# Tuning a minibinder against a nucleotidyltransferase domain

The target is a nucleotidyltransferase domain-containing protein. Its binding site spans helices, strands and loops, and sets a cluster of acidic side chains beside a stretch of aromatic and aliphatic ones.

Target sequence: MLEPAREYRIRLEQKLGSRLIEVRVFGSRARGDARPDSDLDLFVLVDRADRATRNLATDVATDLNLERGFDPYLAPLVMDRVEFDDLRRRERRLVRDIVNEGIPV

The starting design is a helical minibinder of 76 residues: SERERLLEELIRRLEKNETFSDAFDEFVDALADVIDEDAFDDLLDRFYDQLDVRQISRIRVIFNALIKASEEDEDD

This is the structural model for those sequences.
């Protein structure tokens, strides 16, 4: 379950270095109620979520998805701190799931 | 082709995991014809307010996968 998430974090950290702040698994796989076809939801916190950074984070996930046949489907949600603070106001339940249930990798 | 097979599989996974709306269905239909990042960004701009952040994230992964698969099909 967590192996694809750890590989994702390792590869992304190699590209971003200290710009990568945190990767957490959240959603059903973090809660332990995932089905076999459930996505692997990844929260990815970076220092600045510009276009190039988002593209890198997506490319790493795409490479892993293609290598593993989308089993599981890796779905990175990429944000910086400003965007995460804004999300906290708009999607309080989603943010609580990430903070309270998320598993750092 | 490999692109068509991959697209069908990814749409099926989206259908299992997402609540669909008329806007989402229209977006997915349009995505099949998108061939570069500029066209993808234009499509996202049209639907930005109708999709949530998780749907956008998943769609970006699908688009990148389709582009990479298409590039591999061109190689001998």
């Amino acid at each position: 379950m967590l192996e694809p998430a750890r590989e994702y974090r390792i590869r992304l950290e190699q590209k971003l270095g200290s710009r990568l702040i945190e990767v957490r698994v959240f959603g059903s796989r973090a809660r332990g109620d995932a089905r076999p076809d459930s996505d692997l939801d990844l929260f990815v916190l970076v220092d600045r979520a510009d276009r190039a950074t988002r593209n890198l984070a997506t490319d790493v996930a795409t490479d892993l998805n293609l290598e593993r046949g989308f089993d599981p489907y890796l779905a990175p949600l990429v944000m910086d701190r400003v965007e995460f603070d804004d999300l906290r106001r708009r999607e309080r339940r989603l943010v609580r799931d990430i903070v309270n249930e998320g598993i750092p990798v | 082709s490999e692109r068509e097979r991959l697209l069908e599989e990814l749409i099926r996974r989206l259908e299992k995991n997402e609540t669909f709306s008329d806007a989402f269905d229209e977006f997915v239909d349009a995505l099949a014809d998108v061939i570069d990042e500029d066209a993808f960004d234009d499509l996202l701009d049209r639907f930005y307010d109708q999709l949530d952040v998780r749907q956008i994230s998943r769609i970006r992964v699908i688009f990148n996968a389709l582009i990479k698969a298409s590039e591999e099909d061109e190689d001998d």

The binder's helix 4 lies across the site, with V53 and V61 on hydrophobic surface, R54 and R58 at the acidic patch around target D41, and N64 and K68 beside target T62. Helix 1 meets target F70 and Y73, while helix 3 reaches target R51.

Each design adds mutations to the reference, meaning the best design so far. All structures and effects described here are computed, and none has been confirmed by experiment.

## 1. L10P and V61S

Binder L10, in helix 1, has no consistent contact with the target, while V61 rests against target Y73 and P76. With both mutated, predicted binding is weaker, and the binder cannot be placed reliably. Proline may disrupt the helix and serine may give up useful hydrophobic contact, but this design cannot separate the two.

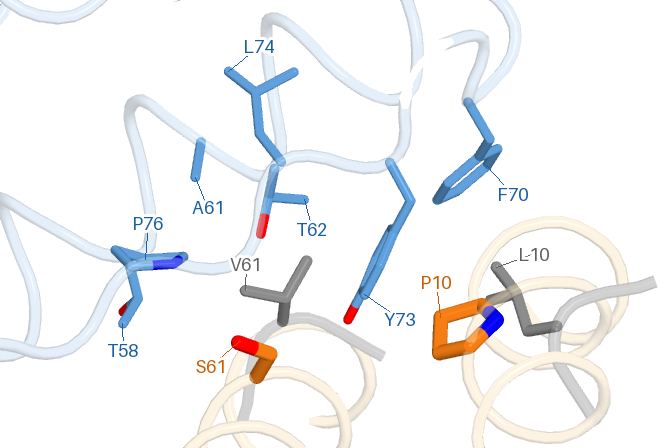
Binder mutations L10P and V61S with target F70, Y73 and P76, showing old side chains in gray, new ones in orange and target residues in blue. These views use one predicted model apiece and draw its polar contacts as dashes; the text follows the consensus of the predictions, so the two can differ.

## 2. R13H

Binder R13 hydrogen-bonds to the backbone of target F70 and leans on Y73. Histidine in its place leaves predicted affinity about the same, so the reference stands. H13 keeps the Y73 contact without the hydrogen bond, and the salt bridge from binder E37 to target R51 also goes. Neither bond appears essential.

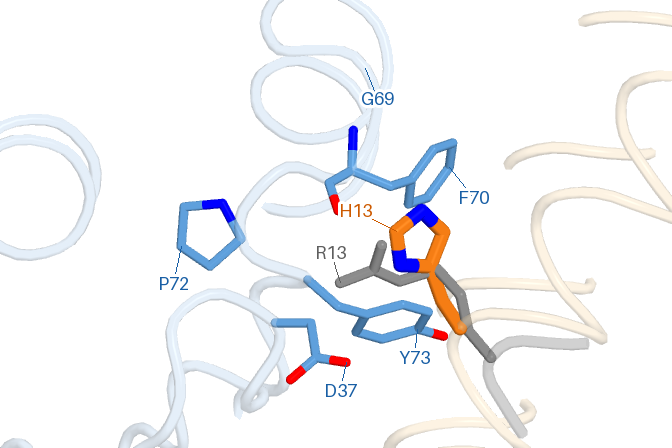
R13H on the binder, near target G69, F70 and Y73.

## 3. D29R

This mutation reverses the charge of binder D29, a helix 2 residue with no regular target partner. The design is predicted to bind better and becomes the reference. R29 has no partner either, although binder R13 gains a hydrogen bond to the backbone of target G69. Local contacts do not explain the gain; a less negative binder may simply suit an acidic site.

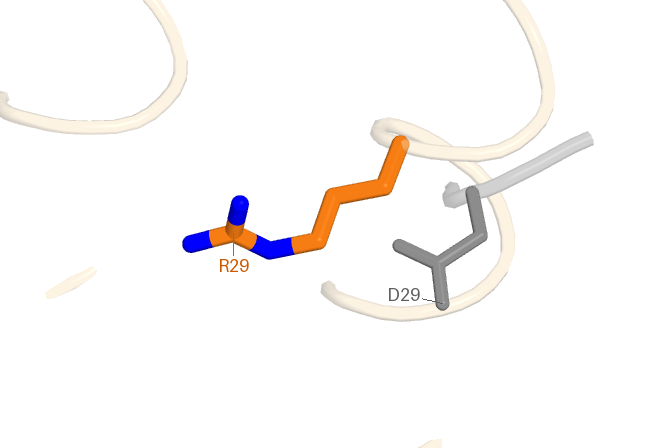
D29R on the binder, with no target residue close enough to draw.

## 4. R13K

Binder R13 now hydrogen-bonds to the backbone at target G69 and F70 and lies against F70. Swapping it for lysine makes little difference to predicted binding, and the mutation is not kept. K13 retains only the packing. Binder E37 also loses its salt bridge, and N64 its hydrogen bonds to target D59 and T62, which suggests these polar links add little overall.

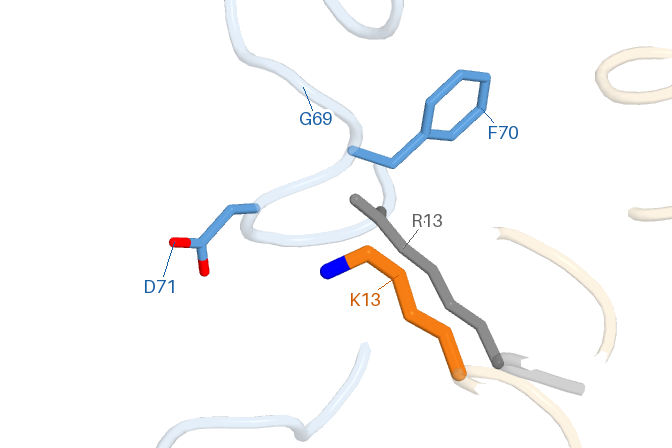
Binder R13K beside target G69, F70 and D71.

## 5. R13K and S57A

R13K, at the target's G69 and F70, now comes with a mutation of binder S57, which hydrogen-bonds to the backbone of target P76. Predicted affinity increases, and both mutations carry forward.

K13 only grazes target G69, and A57 sits lightly against P76 and L77. Since R13K alone is neutral, S57A probably makes the difference. Alanine favors a helix and is easier to bury than a hydroxyl group, which may outweigh the lost hydrogen bond.

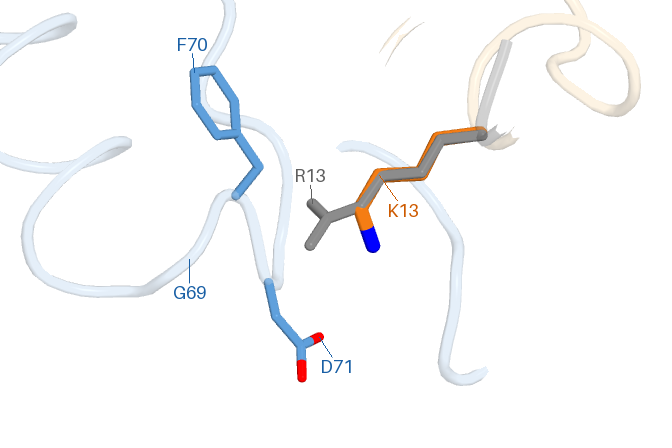
The binder's R13K mutation with target G69, F70 and D71.

## 6. V53P

Binder V53, early in helix 4, nestles against target L77 and L87. With proline here, predicted binding is much weaker, and the reference stays. P53 keeps target L77 but trades L87 for E91 and L94, while binder N17 loses its hydrogen bond to target D39. The rigid ring may change how the helix sits and pull this position away from L87.

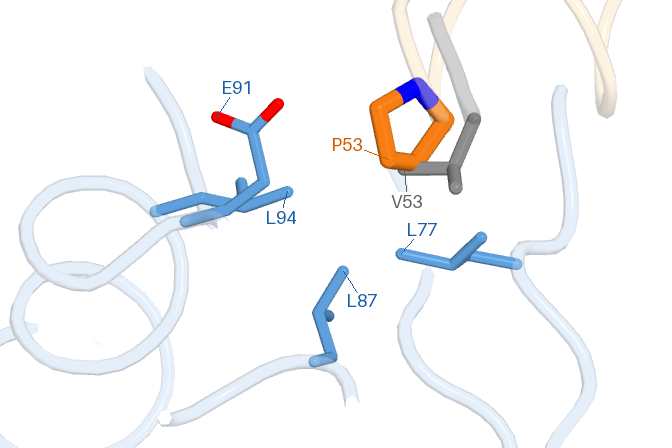
Binder V53P among target L77, L87, E91 and L94.

## 7. V61I and N64S

Binder V61 touches target Y73 and P76, and N64 hydrogen-bonds to target D59 and T62. The double mutant is predicted to bind about as well as the reference and is set aside. I61 extends to target T58 and A61, while S64 holds T62 but lets go of D59. Both mutations may be harmless, or their effects may cancel.

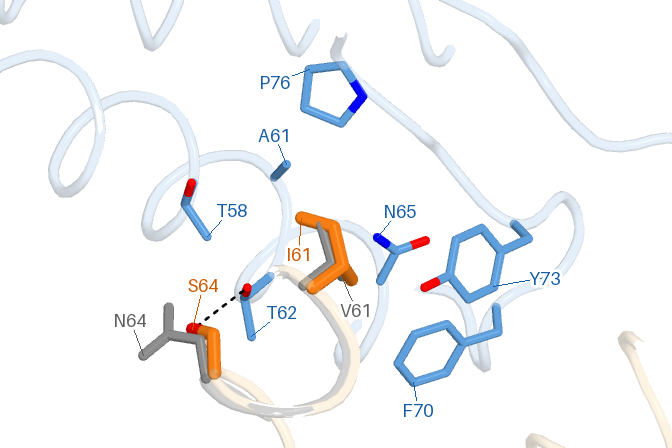
Binder V61I and N64S with target T58, A61, T62, Y73 and P76.

## 8. A65M

The methyl group of binder A65 meets target L66. Replacing it with methionine's long side chain is expected to reduce affinity sharply, so alanine stays. M65 reaches target F70 as well as L66, and the contacts alone do not explain the loss. One possibility is crowding, since the binder's helix 1 also approaches this surface.

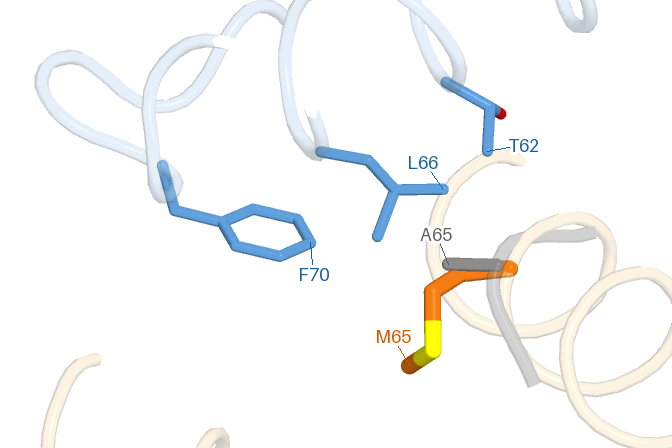
Binder A65M next to target T62, L66 and F70.

## 9. E18Q and R58Q

Binder E18, in a loop, sits near the similarly charged target D41. Binder R58 forms salt bridges with target D39 and D41 and lies along Y73 and A75. Predicted affinity decreases when both become glutamine, and neither mutation is kept.

Q18 has no lasting contact. Q58 still meets target Y73 and A75 and hydrogen-bonds to D39, but cannot form salt bridges. Losing that charge is a plausible cause, although R58Q is not tested alone.

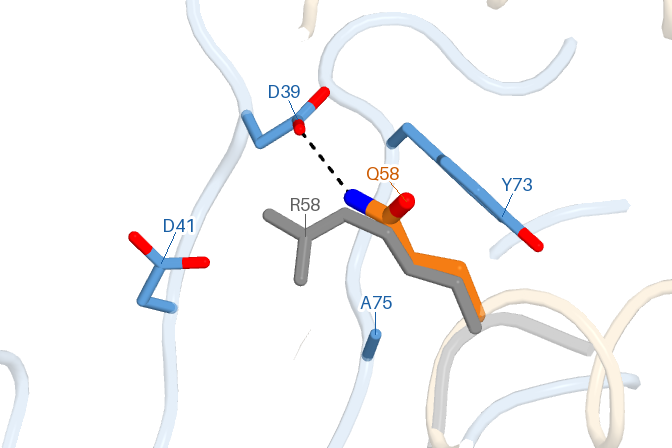
Binder R58Q with target D39, D41, Y73 and A75.

## 10. V61Y

Tyrosine replaces binder V61, the compact side chain against target Y73 and P76. This design is predicted to bind far worse and is dropped. No dependable bound arrangement emerges, so there are no new contacts to interpret. The aromatic ring is probably too large for the space between helix 4 and the target.

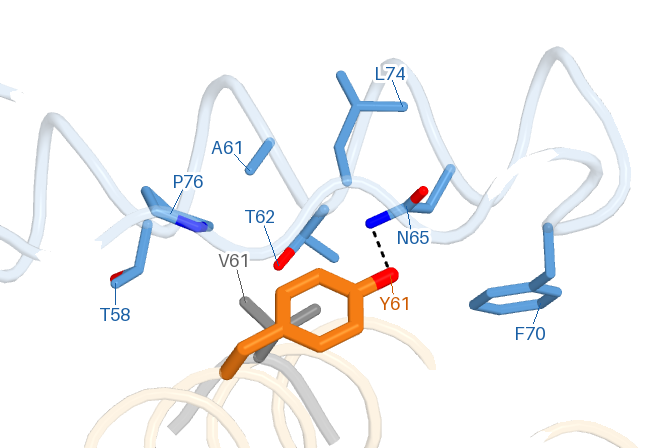
Binder V61Y with target T58, T62, F70, L74 and P76.

## 11. E18R

Here binder E18, the acid close to target D41, takes on a positive charge. Predicted binding is essentially unchanged, and the reference keeps glutamate. R18 finds no stable partner, and binder A65 loses touch with target L66. Removing an apparent repulsion may achieve little when a loop side chain can turn toward water.

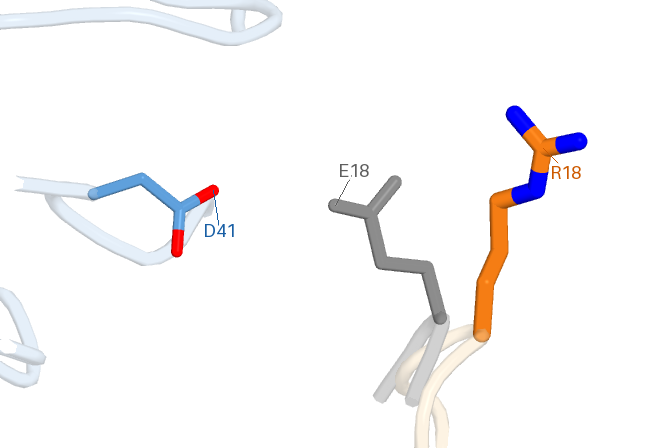
Binder E18R and target D41.

## 12. N17S

The neighboring loop residue, binder N17, hydrogen-bonds to target D39. Shortening it to serine is expected to enhance affinity, and this design becomes the reference. S17 bonds to the same aspartate, and binder A65 loses contact with target L66, so the contacts offer no clear explanation. Perhaps the smaller side chain makes its bond with less strain.

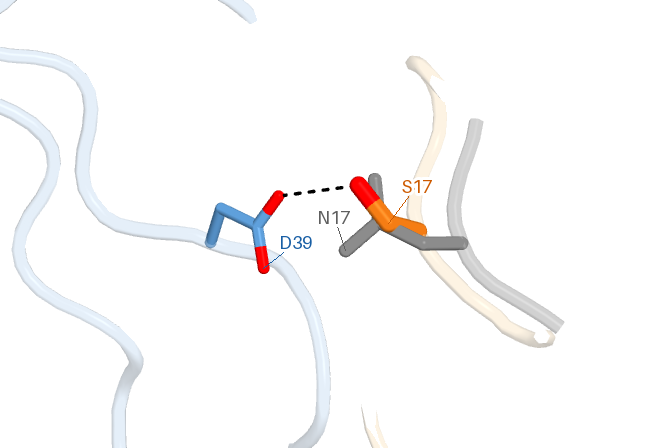
Binder N17S beside target D39.

## 13. L10V, R58K, R60T and V61I

On the binder, L10 now touches target F70, R58 pairs with target D39 and D41, R60 skims target T58, and V61 meets target Y73 and P76. Mutated together, they give a large decrease in predicted affinity, and the reference holds.

V10 and K58 keep their predecessors' partners, while I61 trades target Y73 for T58. Binder D41 loses its salt bridge to target R51. Lysine may span the acidic pair less well than arginine's broad, flat tip, but no single mutation can be blamed.

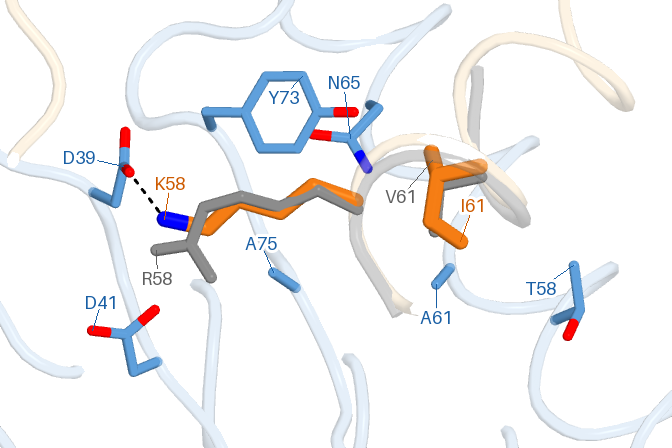
Binder V61I and R58K with target D39, D41, T58 and Y73.

## 14. V61S

Serine again replaces binder V61 at target Y73 and P76, this time alone. Predicted binding is far weaker, so valine remains. S61 makes only glancing contact with its surroundings, and binder K68 loses its salt bridge to target D59. Taken with the tyrosine and isoleucine designs, this suggests a space suited to a medium-sized hydrophobic side chain.

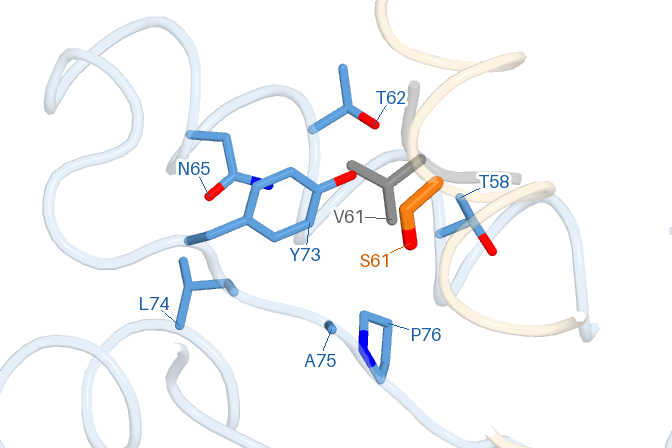
Binder V61S among target T58, T62, Y73, L74 and P76.

## 15. L6I, E18N, V53I and R60N

Binder V53 sits against target L77 and L87. The others are more peripheral: L6 brushes target L66 and F70, E18 lies near target D41, and R60 just reaches target T58. The combination is predicted to bind much worse and is discarded.

I53 keeps target L77 but loses L87, while the other new side chains make little or no contact. That echoes V53P and hints that L87 matters, though any of these mutations could contribute.

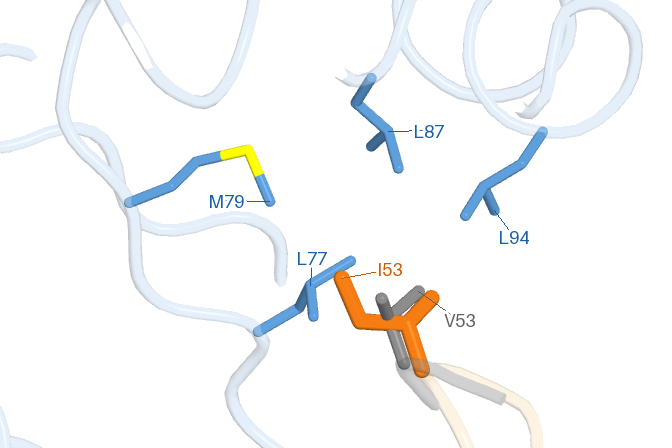
Binder V53I with target L77, M79, L87 and L94.

## 16. E37Q, V53L, I62A and D75A

Binder E37 forms a salt bridge with target R51, V53 touches target L77 and L87, I62 rests on target Y73, and D75 has no regular partner. With all four mutated, predicted binding is stronger, and the set carries forward.

L53 settles on target L87, A62 makes a backbone hydrogen bond to target Y73, and Q37 hardly reaches target R51. Binder L6, K13 and R54 gain contacts with target L66, G69 and F26, respectively. Leucine's fit and the removal of negative charge could both help, but the credit belongs to the group.

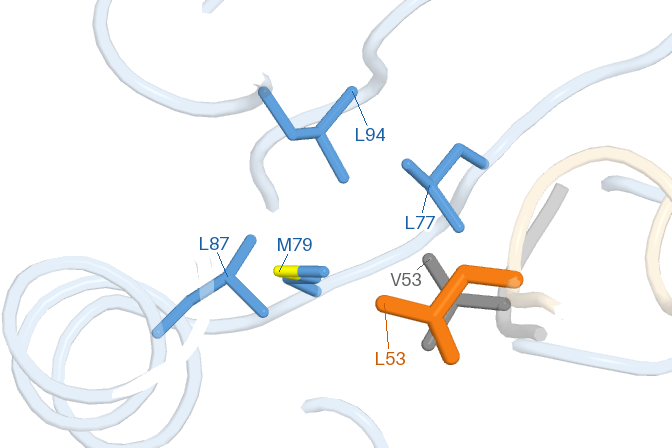
Binder V53L with target L77, M79, L87 and L94.

## 17. V61I

In this reference, binder V61 lies against target Y73 only. Isoleucine on its own leaves predicted affinity level and is not adopted. I61 adds contacts with target T58, A61 and P76, so there seems to be room for an extra carbon but little reward for supplying it.

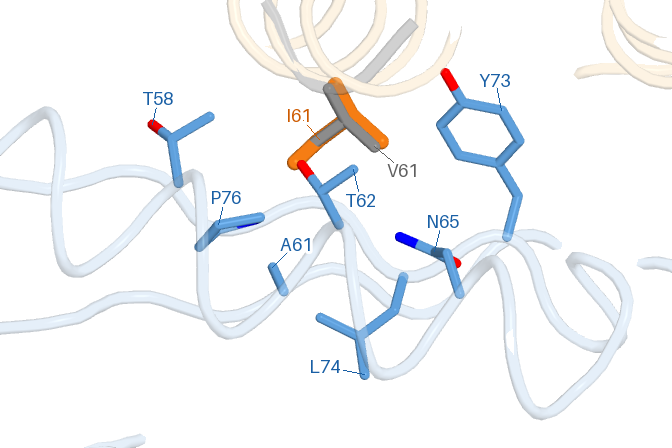
Binder V61I among target T58, A61, Y73 and P76.

## 18. L53K

Lysine replaces binder L53, the side chain resting on target L87. Predicted affinity decreases steeply, and leucine stays. The binder no longer takes up a well-defined position on the target. A likely reason is the cost of bringing a charged group into a patch lined with leucines.

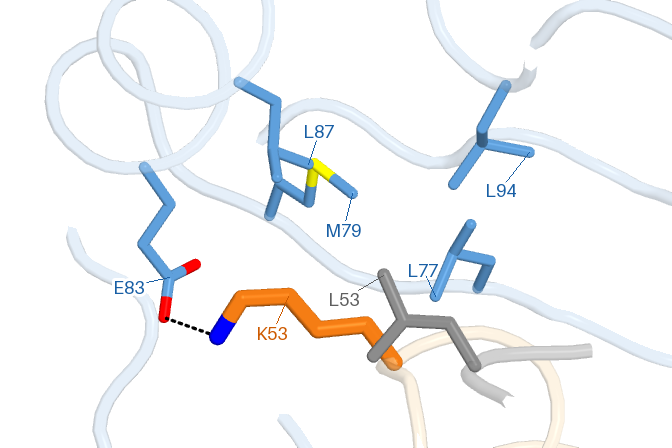
Binder L53K with target L77, M79, E83, L87 and L94.

## 19. D42A and R60T

Binder D42, in helix 3, makes no sustained contact, and R60 only brushes target T58. Mutating both has no clear effect on predicted binding, so the reference is unchanged. A42 and T60 are just as peripheral. Binder A65 regains target L66 while N64 loses its hydrogen bonds, again suggesting those bonds are dispensable. Removing a negative charge brings no gain here, although a positive one leaves with it.

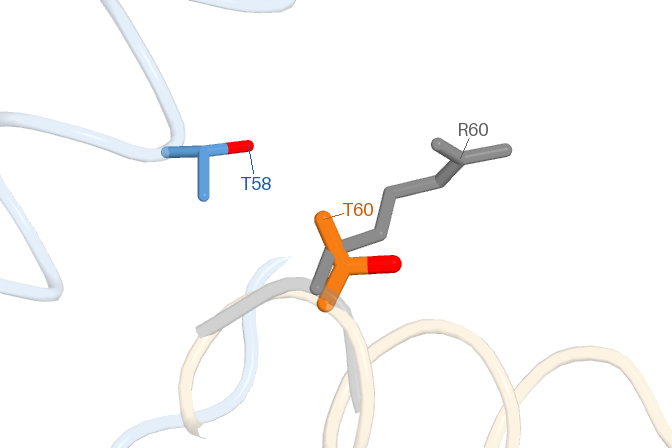
Binder R60T beside target T58.

## The best design

Design 16 is the best overall and is predicted to bind far better than the start. It carries R13K, N17S, D29R, E37Q, V53L, S57A, I62A and D75A.

Final sequence: SERERLLEELIRKLEKSETFSDAFDEFVRALADVIDQDAFDDLLDRFYDQLDLRQIARIRVAFNALIKASEEDEAD

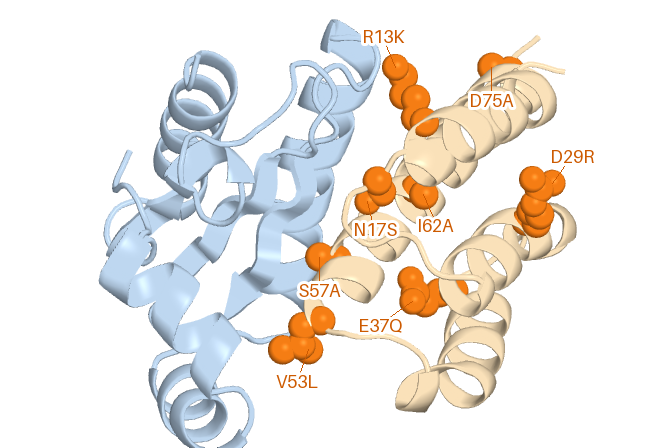
The whole final complex, with the target in pale blue, the binder in pale orange and side chains that differ from the start as orange spheres.

## What this target wants from a binder

The predictions favor an interface carried by helix 4, with well-fitted hydrophobic side chains at binder positions 53 and 61. Position 53 does well with leucine or valine against target L87, whereas designs with proline, lysine or isoleucine (the last tested only with other mutations) fare much worse. Position 61 takes valine or isoleucine beside target Y73; serine seems too small and polar, and tyrosine too large. Alanine is favored over serine at binder position 57 and over methionine at 65.

At target D39 and D41, the predictions favor keeping binder R58, although its replacements always come with other mutations. Binder R54 adds positive charge there, and serine is preferred to asparagine as the hydrogen-bonding residue at position 17. Binder K68 pairs with target D59 and D63 but, like R54, is never varied. Helix 1 completes the modelled interface, placing L6, L10 and L14 on target L66, F70 and Y73.

Binder positions 13, 18, 60 and 64 tolerate at least some substitution, and a less negative binder surface may help. The main things to avoid are charge on the leucine patch, excess bulk along the contact face of helix 4, and probably the loss of arginine at the acidic pair.